# A helical minibinder against a barstar-like protein

The target is a bacterial protein containing a barstar (barnase inhibitor) domain. Its site combines strands, a neighbouring helix and loops that include both chain ends.

Target sequence: MTQATIISIPSDRIHDWDSFHRVFQEVLGFPDFYGCNMDAWIDCMTYVDDPDAGLSSITVAKGEVLILRIDHADALQRRCPEQYRALVECSAFVNQRRDKPGESPVLALMLGGWF

Starting minibinder, 94 residues: SKKKLTDAEKEELYEFLVKEIMRLGTKGKEEPPIMRAERQANLKELLGVLPDDKLIELAEMIRKAANNLSDEEEAALFAELIQIIVEEAEKAAQ

Structure prediction before any mutation:
């Protein structure tokens, strides 16, 4: 059984790319030099199980999963389809990058209204 | 629960649950195949945080369902399965 940490993302504050990146930076504590693009997002999330990387204030232990809880995901998808798609695709990519010996997936999405 | 699943039994249970829950949740919906695969991988990660007795409970719910459920009955089953997954994931997290 995999241990988890749940972090709620206030999706009602996301309206465009700027707010997408500001919300994630604020909630997860990405560093001040965060580049506000999806490559930077992927890098920060990939190392969420490594507090020494300094890319997130919210971290999990090795072998644990960070669950991003997103209530009203249907509304987010309608309002911000590009950001929603990027969230799903880039979360999957973070886990794919960790498909190596000694590493394990670190993210899961809990999307209200569906998975 | 009294008995723990072996790794092989657990993997078979994951394969069954992922397949069936995806079928119920995507019925009548169009998505690019890559997006569907991403949702499928995500569902497996969520199931991974559930205890073995809850994985078994989800599978029993699907197996006991009638073969010819209406669309409304399938939607209700899906919502019930999702509710259990969310509740158990919340219990697993601190």

The structures and effects on binding are a prediction model's presumably reasonable guesses, and none is measured. Each step mutates the parent sequence, the best design so far, and is compared with it.

## Polar and nonpolar contacts on binder helices 2 and 4

We begin with p.Arg39Ile in helix 2, where arginine hydrogen-bonds to target Tyr84 and lies against Trp114. The predicted effect is strongly negative. No reliable binding arrangement emerges, perhaps because isoleucine lacks arginine's reach and hydrogen-bond donors.

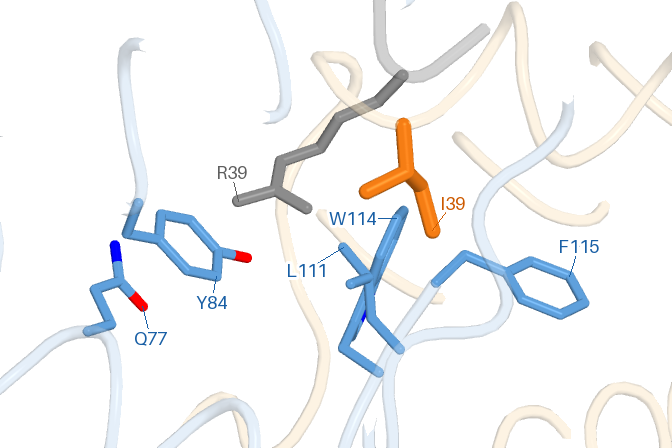
The p.Arg39Ile variant is overlaid on the parent pose, old side chain gray and new orange, with target Gln77, Tyr84, Leu111, Trp114 and Phe115 in blue. Each close-up shows one of several predicted models, with close polar atoms joined by dashes; a bond that most other predictions lack is treated as absent in the text.

In helix 4, p.Glu90Lys replaces a glutamate that touches target Ile6 and forms a salt bridge with Arg69. Predicted affinity falls sharply. The binder cannot be placed with confidence, plausibly because attraction to Arg69 becomes repulsion.

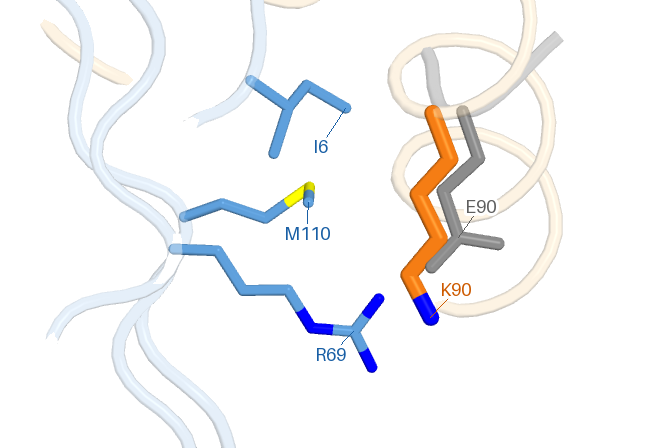
An overlay shows p.Glu90Lys with target Ile6, Arg69 and Met110.

Back in helix 2, p.Leu46Ile alters a leucine resting on target Ile67, Ala108 and Leu109. The modelled interface deteriorates. Isoleucine meets target Met110 and Phe115 instead, suggesting that branching matters here as well as hydrophobicity.

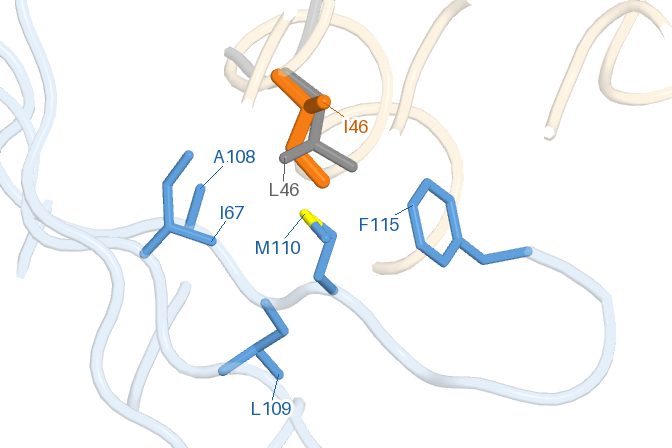
Target Ile67, Ala108, Leu109, Met110 and Phe115 appear with p.Leu46Ile.

The mutation p.Glu38Ala trims a helix 2 glutamate that contacts target Ala92 and the similarly charged Glu89. Predicted affinity rises, and this becomes the parent sequence. Alanine touches target Val88 and Glu89, and binder Ile34 also reaches Glu89. Relief of repulsion probably outweighs the losses, including a backbone hydrogen bond between binder Gly48 and target Thr2.

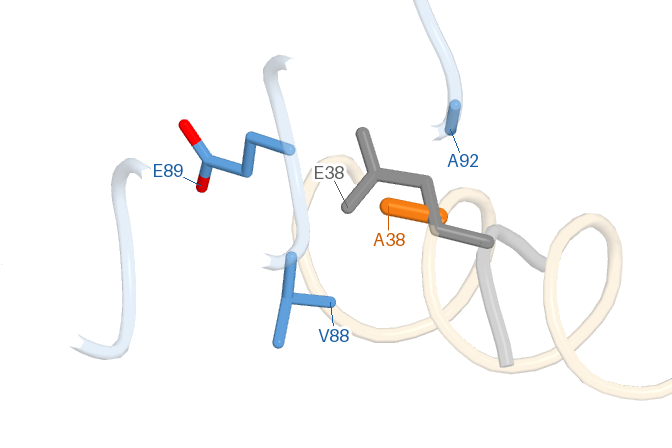
Here p.Glu38Ala is drawn with target Val88, Glu89 and Ala92.

## The target's chain ends

Near the end of helix 2, p.Val49Asn changes a valine lying against target Thr2. The modelled interface deteriorates badly. There is no dependable pose to inspect, but a polar amide may be costly to bury here.

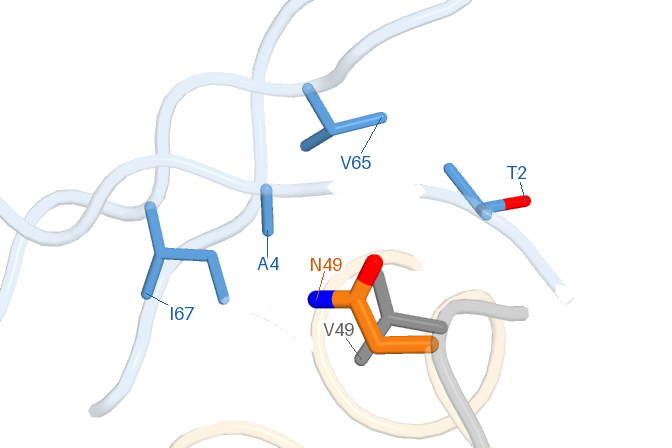
An overlay places p.Val49Asn beside target Thr2, Ala4, Val65 and Ile67.

Next door, p.Gly48Met adds a side chain where glycine's backbone hydrogen-bonds to target Thr2. The predicted effect is positive, and the mutation is kept. Methionine only grazes Thr2, so contacts explain little; it may favor the helix more than flexible glycine does.

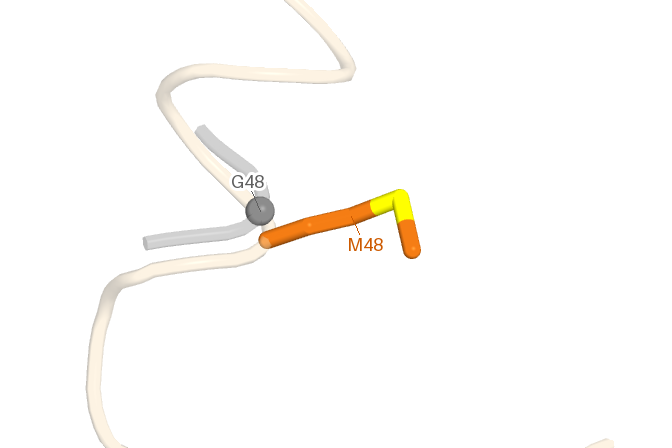
The mutation p.Gly48Met is shown with no target residue near enough to draw.

In a binder loop, p.Thr26Met replaces a threonine touching target Trp114. Predicted affinity is essentially unchanged, so threonine stays. Methionine touches the same ring, which may accept either partner, while binder Asn42 shifts its hydrogen bonding from the backbone of target Leu109 to that of Val88 and Ala92.

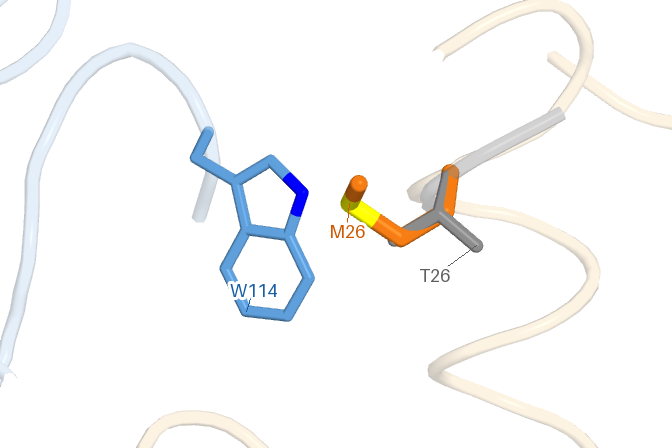
Target Trp114 is shown beside p.Thr26Met.

## The target's helix and adjoining strands

With p.Met35Trp, the step changes a helix 2 methionine lying across target Arg85 and Val88. Predicted affinity falls steeply. Tryptophan contacts target Tyr84 and Arg85 but leaves Val88; its rigid ring probably fits this helical surface poorly.

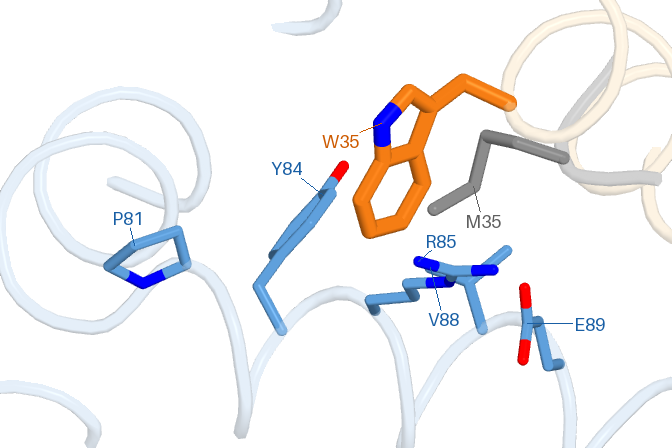
The view shows p.Met35Trp with target Pro81, Tyr84, Arg85, Val88 and Glu89.

At the tip of helix 4, p.Ala93Lys replaces an alanine set against target Ala4, Thr5 and Ile6. A large negative effect is predicted. No convincing complex forms, possibly because a long, charged side chain cannot sit so close to the strand.

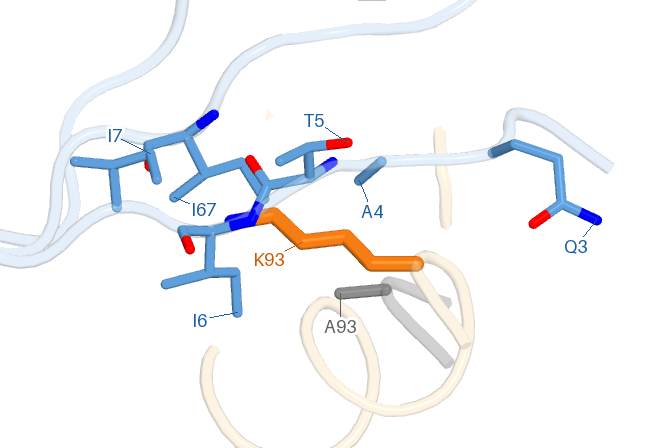
An overlay shows p.Ala93Lys with target Gln3 through Ile7 and Ile67.

The mutation p.Met35Ile revisits the methionine on target Arg85 and Val88. The modelled interface deteriorates greatly. Isoleucine touches target Arg85 and Glu89 but, like tryptophan, misses Val88, suggesting that a flexible, unbranched chain reaches it best.

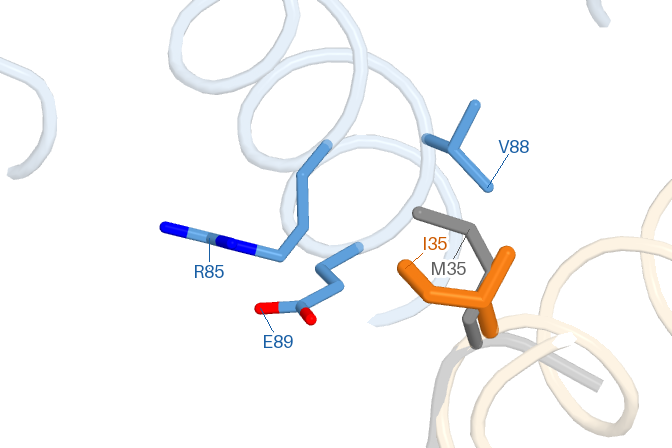
Target Arg85, Val88 and Glu89 accompany p.Met35Ile.

Midway along helix 2, p.Asn42Tyr replaces an asparagine that touches target Leu109 and hydrogen-bonds to its backbone. The predicted effect is strongly negative. Tyrosine bonds to target Asp71 and meets residues including Arg69, Met110 and Phe115, while binder Ile34, Met35 and Ala38 lose contacts with the target helix. The new contacts apparently cannot replace that seating and the backbone bond.

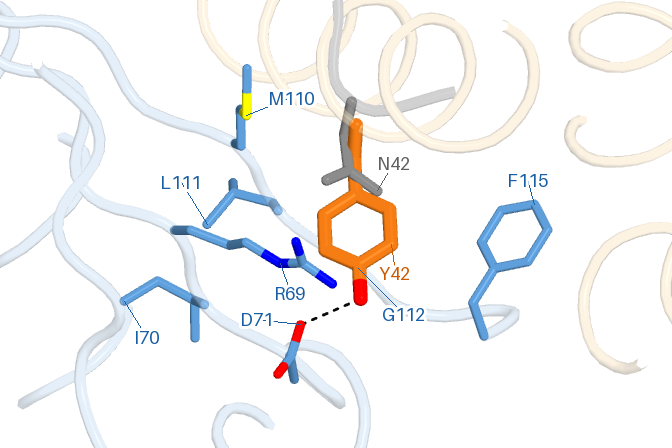
With the parent overlaid on the new pose, p.Asn42Tyr appears near target Arg69, Asp71, Met110 and Phe115.

In p.Ala93Val, the helix 4 alanine on target Ala4, Thr5 and Ile6 gains a branched side chain. Predicted affinity falls. Valine retains only Ile6. The penalty is milder than lysine's, and both results suggest limited room.

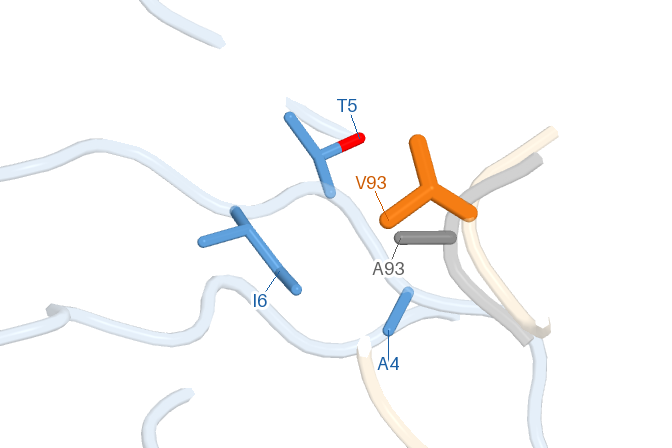
Target Ala4, Thr5 and Ile6 are drawn around p.Ala93Val.

## Target Pro105 and the amino terminus

The helix 2 mutation p.Glu45Val replaces a glutamate resting on target Pro105. The modelled interface improves, and valine joins the parent sequence. It contacts target Val65, Pro105 and Ala108, a nonpolar patch that likely suits it better than a carboxylate.

The pose also shifts, which may contribute. Binder Leu5 and Glu9 now meet target Ile6, and binder Glu12 forms a salt bridge with target Arg69, while binder Thr26 and Arg39 leave target Trp114.

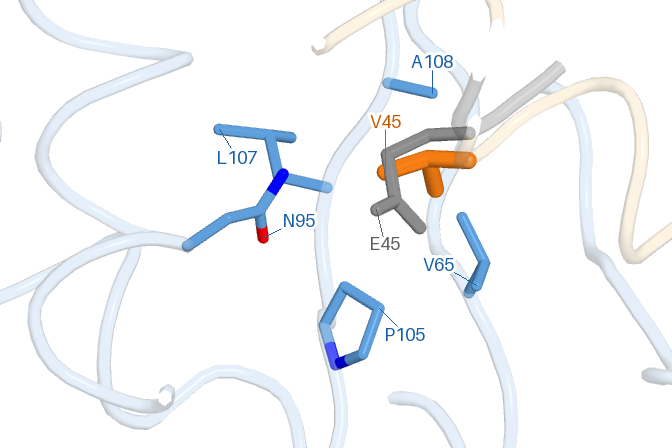
Here p.Glu45Val appears with target Val65, Asn95, Pro105, Leu107 and Ala108.

One turn along, p.Met48His changes a methionine that now touches target Thr2 and Pro105 and shares a backbone hydrogen bond with Thr2. The predicted effect is negative. Histidine keeps the bond but loses the packing, so methionine may offer a pliable nonpolar surface that neither histidine nor glycine supplies.

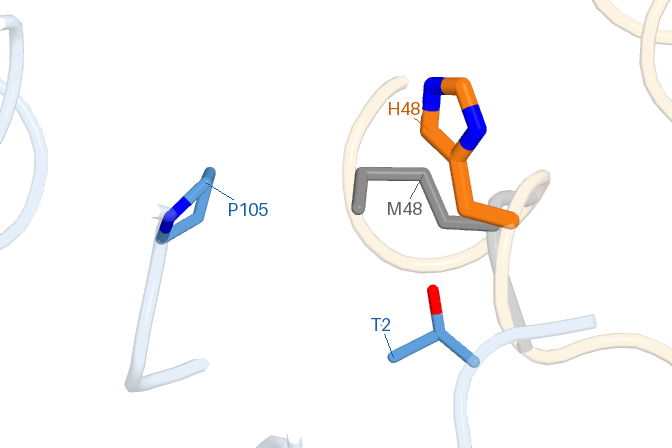
Target Thr2 and Pro105 are shown with p.Met48His.

The mutation p.Val49Tyr enlarges the neighbouring valine, now against target Ala4. Predicted affinity falls. Tyrosine spreads over target Thr2, Gln3, Ala4 and Val65 and bonds to Gln3's backbone, but binder Met48 loses its packing and backbone bond with Thr2. Taken with asparagine, this suggests a preference for something compact and nonpolar.

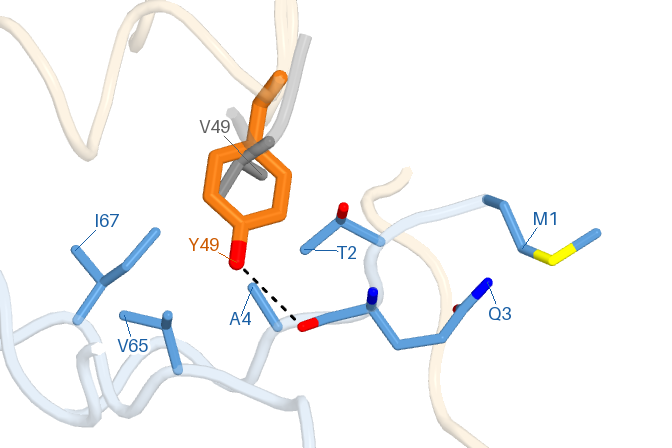
The view shows p.Val49Tyr with target Met1 through Ala4, Val65 and Ile67.

In the loop after helix 2, p.Pro51Val replaces a proline touching target Met1. The modelled interface deteriorates. Valine still touches Met1, and binder Lys27 gains a hydrogen bond to target Phe115's backbone, so contacts do not explain the result. Proline's rigidity may help shape the loop.

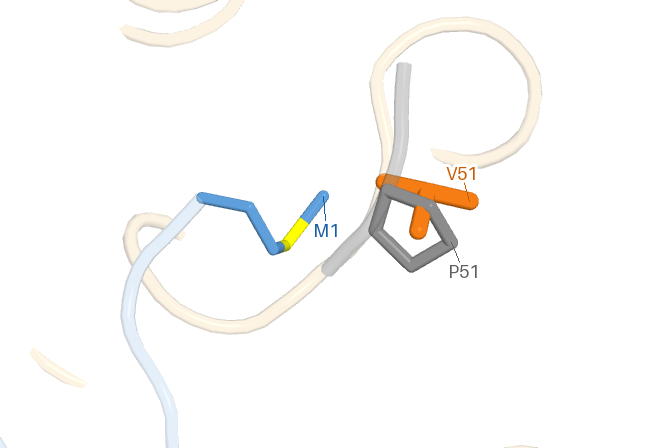
Target Met1 is drawn beside p.Pro51Val.

## The whole interface

The best design is p.Glu38Ala+p.Glu45Val+p.Gly48Met. Its interface is confidently modelled and improves greatly on the starting prediction.

Final sequence: SKKKLTDAEKEELYEFLVKEIMRLGTKGKEEPPIMRAARQANLKVLLMVLPDDKLIELAEMIRKAANNLSDEEEAALFAELIQIIVEEAEKAAQ

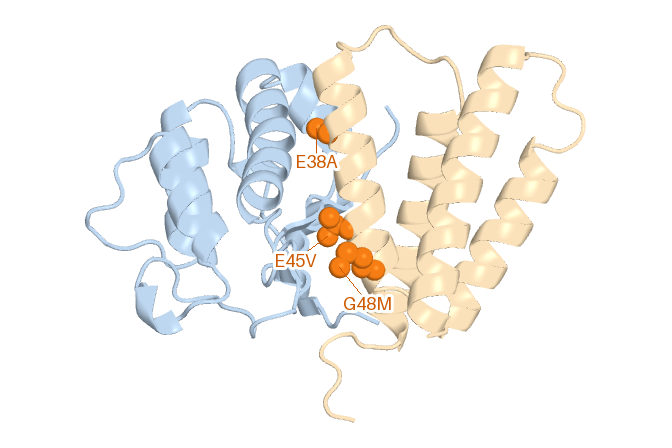
The final complex shows the target in pale blue and the binder in pale orange, with the side chains of p.Glu38Ala+p.Glu45Val+p.Gly48Met as orange spheres.

The predictions favor a largely nonpolar face on binder helix 2. Against the target helix, that means flexible Met35 and small, uncharged Ala38, followed by polar Asn42 bonding to target Leu109's backbone. Binder Val45, Leu46, Met48 and Val49 then cover the strands and nearby loops, with Pro51 beside target Met1.

In the final pose, binder helix 1 adds the Glu12 salt bridge and sets Leu13 and Phe16 against target Met110, although no step tests these. The predictions also favor keeping binder Arg39, acidic Glu90 and small Ala93, but those comparisons precede the shift in pose, and none of these residues is among the final contacts.

They disfavor an acid facing target Glu89, a base facing target Arg69, aromatic bulk at binder positions 35, 42 and 49, isoleucine at 35 or 46, and a polar amide at 49. Fit appears to matter more to this target than simply touching more of it.